The binder covered a mostly helical face of the bacterial large ribosomal subunit protein uL29, where two phenylalanines and a methionine lay among charged and polar side chains. All structures and binding outcomes here were computational predictions, and none came from an assay.

Target sequence: MKIMELRELTNDELRQKYEDSREELFNLRFQKAMNRLENPLRIKDVRRDIARIKTLITERKKSESSA

Starting antibody Fv: VH: QVQLVQSGAEVKKPGSSVKVSCKASGYTGRTLVISWVRQAPGQGLEYLGIINFQLDLPNYNEKFKGRVTITADKSTSTAYMELSSLRSEDTAVYYCARVGRSEDADPGPMAVWGQGTMVTVSS VL: DVVMTQSPLSLPVTLGQPASISCRSSQSLVDDEGNTDLYWFQQRPGQSPRRLIYKASNRDSGVPDRFSGSGSGTDFTLKISRVEAEDVGVYYCMQSVQLPYTFGQGTKLEIK

Predicted complex (target, then binder):
């Protein structure tokens, strides 16, 4: 998911997306440990999404404290 | 707070099967992963297998090849471990234990343990 | 399978004195994400095991700060800075770097 698409989410939606991505990453790692992971590149994508979401959360906190 | 409650003690004859249940409560999110471990009297801990509820995907320690079956019922948040062709050497306390999620306070394998289920195999 | 070897297997300790338990693995416990997949458990007499330390050095919630874990690669140590009476029990290390998960033999801590 591109950072521009993530910027359109509310804070609640962003936190939900974060939680969903963390659960997906957990399941992908479990599948990998079992030699059942068909798309190993998906782990990279989900990790990137998590990093982008954390960046946006930090950015929004910064905007809130400048008021 | 996460709790794991196991079924009661069992006495079995050699050659029969046992099925132990482990009901989880107090966890958050969609992910529930339960491991099974046993401990023979006076002995150490031994891994039996693991199941991811969401994926319905088990893994077994090959030492128990073909004798252990681990299943899950998502609607009741209950895992089951069945050990077949019981021998006297299978007398042990059987534990379930939950994998903690990374955002939990205590992440990783076997973060929370059930109370244990004594299975006695005697002729 | 990854072999986990604990020493000592029996550890008599005087109350108030430090205790140290060693765990060695047959291969590195560092996973492909850089985590060290080593865990410590305590089992008091007649009780279920309780996890003390996750990922080599992190204390679980509610674990007293007299417990600490250290080490890297294949050599790990659990330390108790001042042993108390409630610390009696058997201590296990465990690896989760690969399946099947494997435990050390256990170290029985007793008050002499």
């Amino acid at each position: 998911m591109k950072i521009m698409e993530l910027r359109e989410l509310t804070n609640d939606e962003l936190r939900q997306k974060y939680e969903d991505s963390r659960e997906e990453l957990f399941n992908l790692r479990f599948q990998k440990a079992m030699n059942r992971l068909e798309n190993p590149l998906r782990i990279k994508d989900v990790r990137r999404d998590i990093a982008r979401i954390k960046t946006l959360i930090t950015e929004r906190k910064k905007s809130e404290s400048s008021a | 707070q996460v709790q794991l409650v196991q079924s009661g003690a069992e006495v079995k004859k050699p050659g029969s099967s046992v099925k132990v249940s482990c009901k989880a409560s107090g966890y958050t999110g969609r992910t529930l992963v339960i491991s099974w471990v046993r401990q023979a009297p006076g002995q150490g801990l031994e891994y039996l297998g693991i199941i991811n509820f969401q994926l319905d995907l088990p893994n077994y320690n090959e030492k128990f090849k073909g004798r252990v079956t681990i299943t899950a019922d998502k609607s009741t948040s209950t895992a089951y471990m069945e050990l077949s062709s019981l021998r006297s050497e299978d007398t042990a306390v059987y534990y379930c234990a939950r994998v903690g999620r990374s955002e939990d306070a205590d992440p990783g394998p076997m973060a929370v343990w059930g109370q244990g289920t004594m299975v006695t195999v005697s002729s | 399978d990854v072999v986990m070897t604990q020493s000592p297997l029996s550890l008599p300790v005087t109350l108030g004195q430090p205790a140290s338990i060693s765990c060695r693995s047959s291969q590195s416990l560092v996973d492909d994400e850089g985590n060290t997949d080593l865990y410590w458990f305590q089992q008091r007499p007649g009780q279920s095991p309780r996890r003390l330390i996750y990922k080599a050095s992190n204390r679980d919630s509610g674990v007293p700060d007299r417990f600490s874990g250290s080490g890297s690669g294949t050599d790990f140590t659990l330390k108790i800075s001042r042993v108390e009476a409630e610390d009696v029990g058997v201590y296990y290390c465990m690896q989760s770097v690969q399946l099947p998960y494997t435990f050390g033999q256990g170290t029985k801590l007793e008050i002499k």

Binder residues carry HC or LC, for heavy or light chain, and are numbered sequentially along each; unprefixed residues belong to the target. Initially, HC T31, V33 and V99 lay against the target's F26, while CDR-H2 covered N27, F30 and M34. Salt bridges bordered this patch. Each round mutated the incumbent, the best design so far, and was judged against it.

Round 1 tried HC R101->I in CDR-H3, and computed binding stayed level. The arginine's salt bridges to E19 and E23 gave way to glancing contact with R22 and F26, while LC E33 gained a bridge to R47. The lost bridges appeared dispensable.

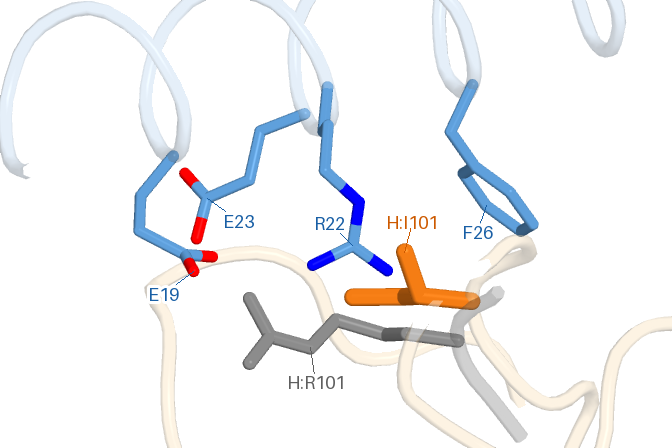
HC R101->I with target E19, R22, E23 and F26, showing the old side chain in gray, the new in orange and target residues in blue. Only one of the repeated predictions is pictured each time, with dashes for its possible hydrogen bonds; some don't hold up in repeat predictions, and the text doesn't count them.

Round 2 paired HC R30->N in CDR-H1 with HC R101->K and tied with the incumbent in silico. Asparagine still rested against E23 but lost the backbone hydrogen bond to it and the bridges to D20 and E23. Lysine found no lasting partner, again suggesting that these acidic residues contributed little through charge.

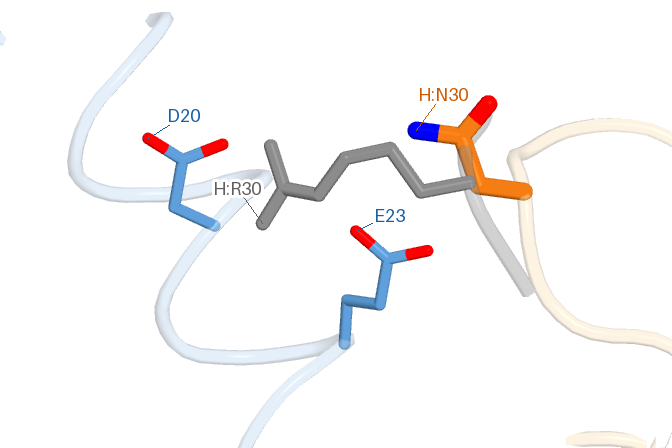
HC R30->N beside target D20 and E23.

Round 3 introduced HC D106->H in CDR-H3, leaving predicted binding essentially unchanged. Neither side chain engaged the target consistently.

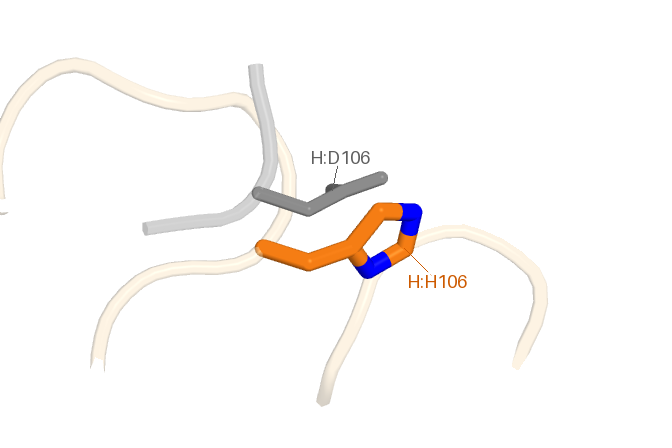
HC D106->H, with no target residue near enough to draw.

Round 4 combined HC V99->G in CDR-H3 with LC E33->D and LC T36->I in CDR-L1, and was equivalent by the score. Glycine gave up the contact with F26, the aspartate bridged R47 as well as R29, and LC position 36 stayed out of contact. Losses and gains may have cancelled.

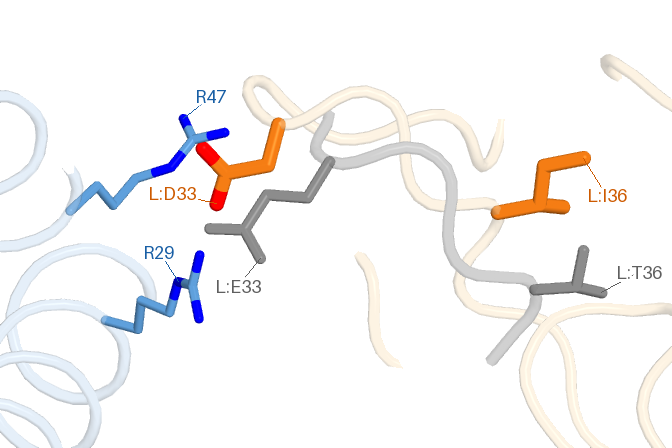
LC E33->D and LC T36->I with target R29 and R47.

Round 5 made HC G29->S and HC V99->M, giving a comparable predicted binder. Serine lost a faint touch on E23, and methionine took over valine's nonpolar contact with F26. The starting design remained the incumbent.

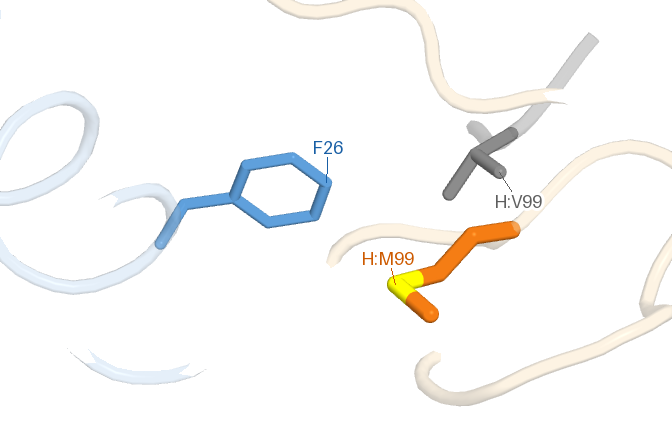
HC V99->M beside target F26.

Round 6 brought together HC R101->I, HC A105->G and HC D106->H, and computed binding went up. Isoleucine traded the salt bridges for packing against R22 and F26 and a backbone hydrogen bond to R22. HC positions 105 and 106, previously unengaged, both hydrogen-bonded to R29, and HC residues 102 to 104 added backbone bonds to R22, Y18 and R29. Since the isoleucine and histidine had each been neutral alone, glycine's flexibility may have let the loop settle against the helix, though it was never tested separately. All three mutations were carried forward.

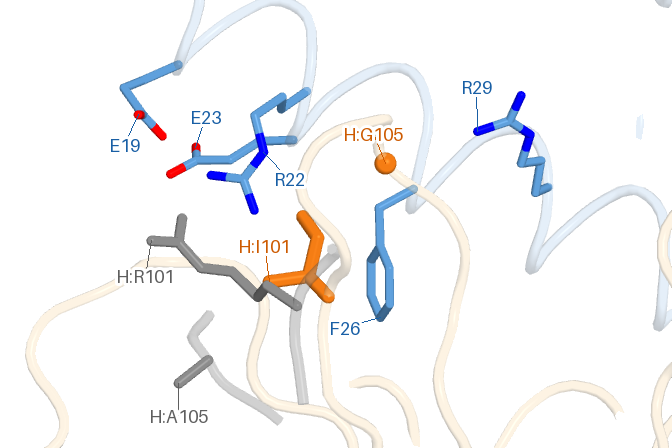
HC R101->I and HC A105->G with target E19, R22, E23, F26 and R29.

Round 7 tested HC V99->L, which underperformed badly in silico. Valine had lain against F26, but the leucine variant could not be placed reliably on the target. Because methionine had been tolerated in the earlier loop, size alone was an unconvincing explanation.

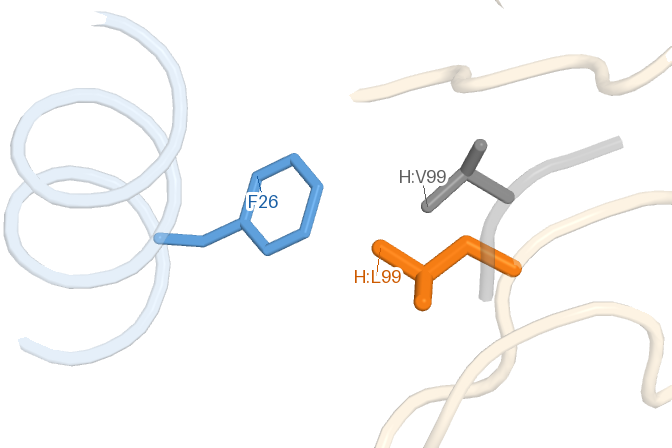
HC V99->L beside target F26.

Round 8 combined HC V33->S, HC N59->L and HC I101->F, one in each heavy-chain CDR, and was a far poorer predicted binder. The original residues had together touched R22, F26, F30 and M34. No trustworthy complex emerged, so the cause remained unresolved.

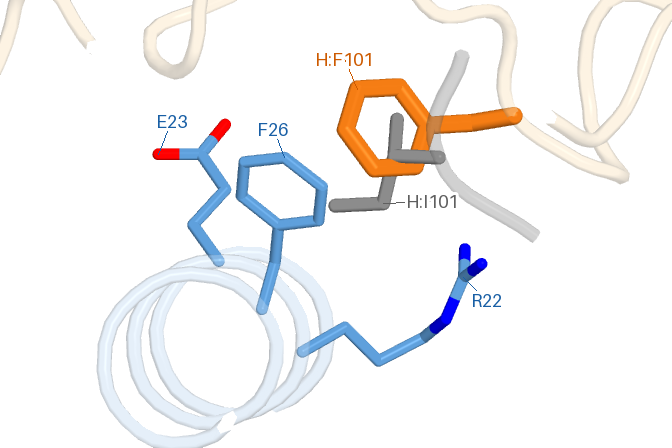
HC I101->F with target R22, E23 and F26.

Round 9 tried HC T31->V, HC I50->P and HC I101->D, and roughly matched the incumbent by the score without replacing it. Valine kept the contacts with E23 and F26, and proline kept the one with F30. Aspartate exchanged isoleucine's packing and backbone bond for a salt bridge to R22, perhaps offsetting losses that included the HC Q54 hydrogen bond to N27.

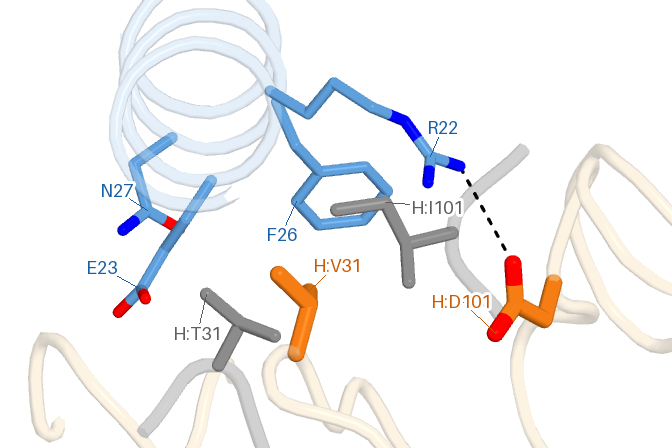
HC T31->V and HC I101->D with target R22, E23, F26 and N27.

Round 10 made HC P58->T in CDR-H2, which outperformed the incumbent in silico and was kept. Both residues only grazed M34, so local contacts did not explain the gain. HC R30 recovered its backbone hydrogen bond to E23, lost in round 6, possibly because removing proline's rigid ring let the loops adjust.

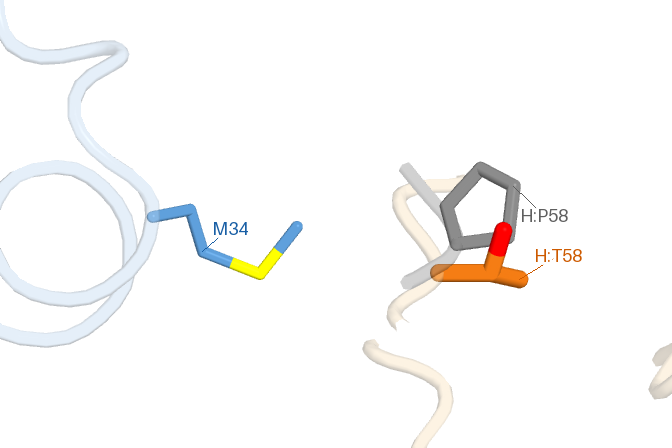
HC P58->T beside target M34.

Round 11 joined HC V99->L and HC P107->L with LC S96->G in CDR-L3, and computed binding fell sharply. HC L99 still met F26, but HC L107 lost proline's contacts with F26 and R29, and backbone bonds to R22 and E23 disappeared. LC position 96 had no steady partner either way. The result echoed round 7, although no single mutation could be blamed.

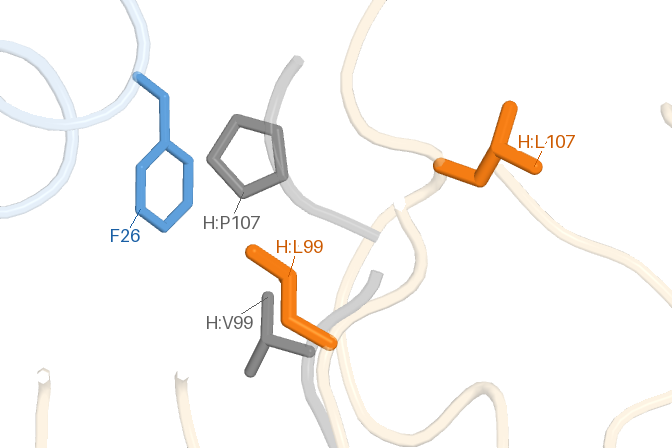
HC P107->L and HC V99->L near target F26, with the old binder overlaid on the new pose.

Round 12 introduced HC G29->A, HC L55->T and HC S102->T, and was expected to be a much weaker binder. Alanine lost a marginal contact with E23, while HC T102 preserved the backbone bond to R22. The shorter, more polar HC T55 no longer reached N27 or Q31, and HC L57 left F30, so thinner CDR-H2 packing was one plausible cause.

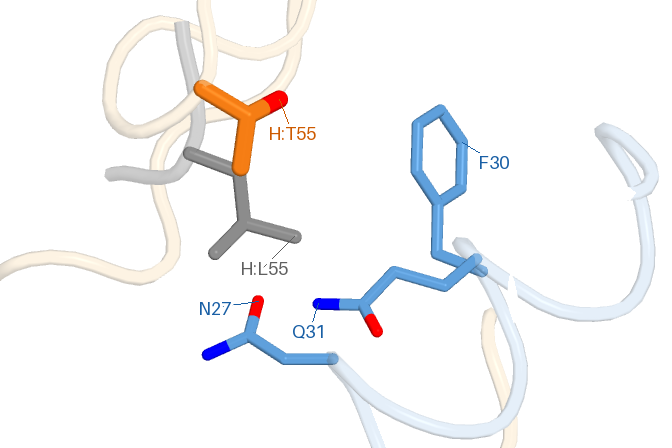
HC L55->T with target N27, F30 and Q31.

Round 13 paired HC L57->Q with HC D104->Q and was inferior by the score. HC Q57 kept M34 but lost F30, an aromatic surface generally better suited to leucine. HC Q104 lost the backbone bond to R29, and neighbouring backbone bonds to Y18 and R22 also went. Either mutation could have been responsible.

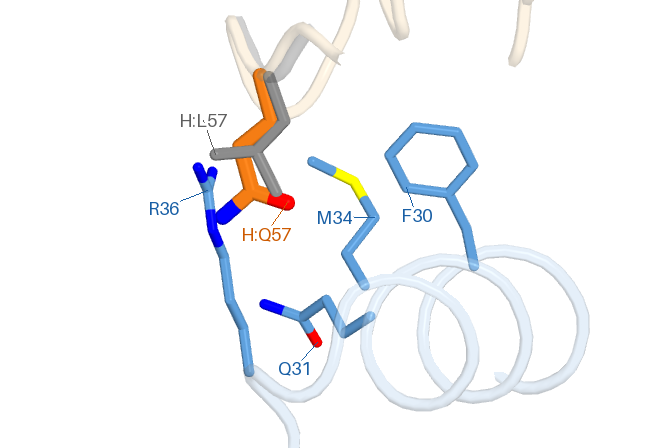
HC L57->Q with target F30, Q31, M34 and R36.

Round 14 took HC P107->L alone, and computed binding went down. Proline had nestled against F26 and R29, whereas leucine held no stable contact. HC R30 also lost its backbone bond to E23, and LC E33 its bridge to K32. In this loop context, the leucine apparently could not take up proline's place.

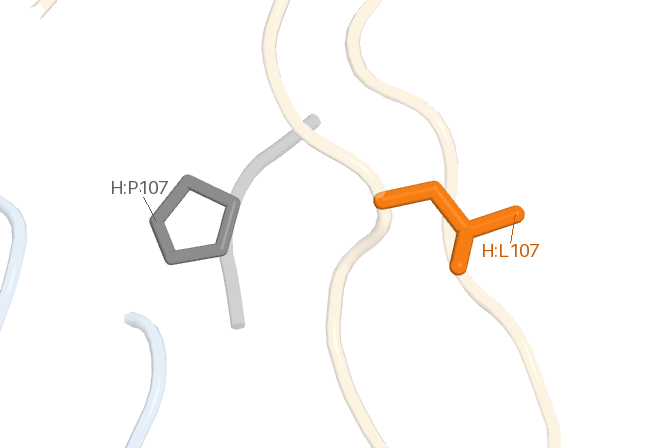
HC P107->L, with the old binder overlaid on the new pose and no target residue near enough to draw.

Round 15 tried HC S102->W with HC D104->M and was far inferior by the score. Tryptophan leaned on R22 instead of hydrogen-bonding to it, and methionine lost the backbone bond to R29. The binder shifted, and HC I101 came away from F26 and HC V33 from F30. These bulkier residues may have disturbed the loop's fit.

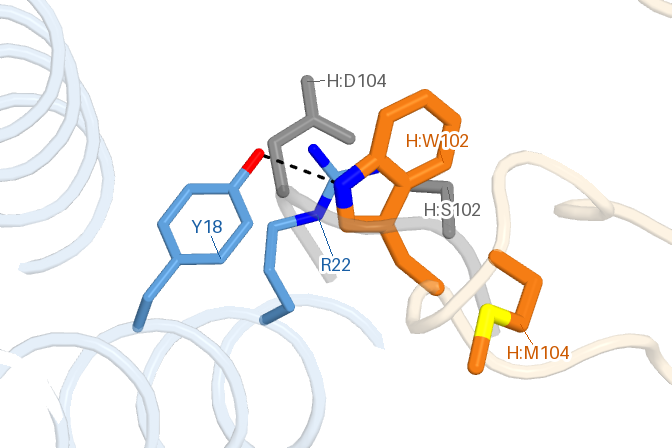
HC S102->W and HC D104->M near target Y18 and R22, with the old binder overlaid on the new pose.

Round 16 combined HC N59->M, HC D104->W and HC G105->F, yielding a poorer predicted binder. Methionine made fuller contact with M34, and tryptophan reached the target's Y18, E19 and I57. However, HC positions 104 and 105 lost their backbone bonds to R29, and the phenylalanine also forfeited glycine's bond to the F26 backbone. The added packing seemingly failed to repay those losses.

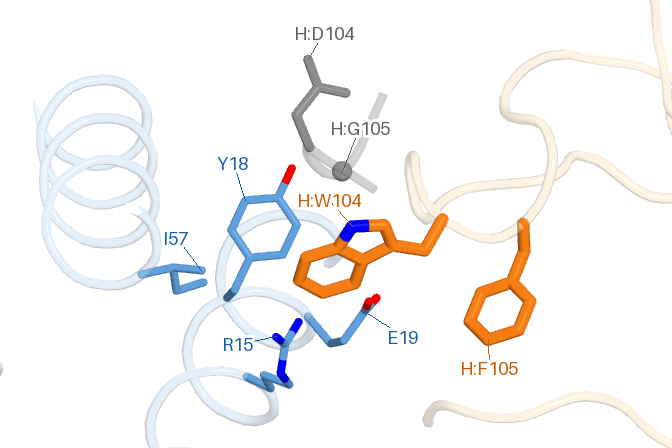
HC D104->W and HC G105->F near target R15, Y18, E19 and I57, with the old binder overlaid on the new pose.

Round 17 paired HC P107->L with HC G108->N, proved superior by the score, and became the incumbent. Where proline had touched F26 and R29, leucine now lay against both F26 and F30, a good match for a nonpolar side chain. HC position 108 made no steady contact before or after. Yet the asparagine was the only difference from round 14, suggesting that it reshaped the loop to present the leucine.

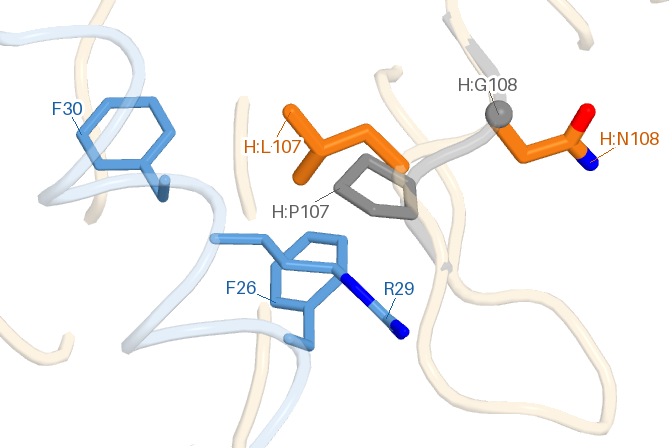
HC P107->L and HC G108->N with target F26, R29 and F30.

That design was the best overall, carrying HC P58->T, R101->I, A105->G, D106->H, P107->L and G108->N. It was expected to be a much stronger binder than the start, with moderate confidence in its modelled interface.

Final sequence: VH: QVQLVQSGAEVKKPGSSVKVSCKASGYTGRTLVISWVRQAPGQGLEYLGIINFQLDLTNYNEKFKGRVTITADKSTSTAYMELSSLRSEDTAVYYCARVGISEDGHLNPMAVWGQGTMVTVSS VL: DVVMTQSPLSLPVTLGQPASISCRSSQSLVDDEGNTDLYWFQQRPGQSPRRLIYKASNRDSGVPDRFSGSGSGTDFTLKISRVEAEDVGVYYCMQSVQLPYTFGQGTKLEIK

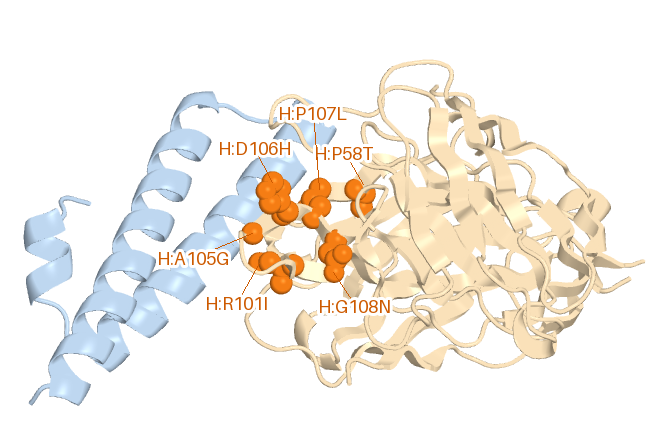
The final complex, with the target in pale blue, the binder in pale orange and side chains differing from the start as orange spheres.

The predictions favored nonpolar cover for the target's F26 and F30, supplied by HC V33, I50, V99, I101 and L107, with that leucine helping only alongside HC N108. They also favored a CDR-H3 making backbone hydrogen bonds to Y18, R22, F26 and R29, with compact residues at HC 102 and 104, glycine at HC 105 and histidine at HC 106. In CDR-H2, the preferred design kept the amides of HC N52 and Q54 bonded to the target's N27, with leucines at HC 55 and 57 and threonine at HC 58. Acidic LC D32 and E33 complemented the target's basic R29, K32 and R47, whereas salt bridges to its acidic edge seemed optional. The changes to avoid were leucine at HC 99 and, on evidence from combined mutations only, polar replacements for the CDR-H2 leucines and bulky side chains at HC 102, 104 and 105.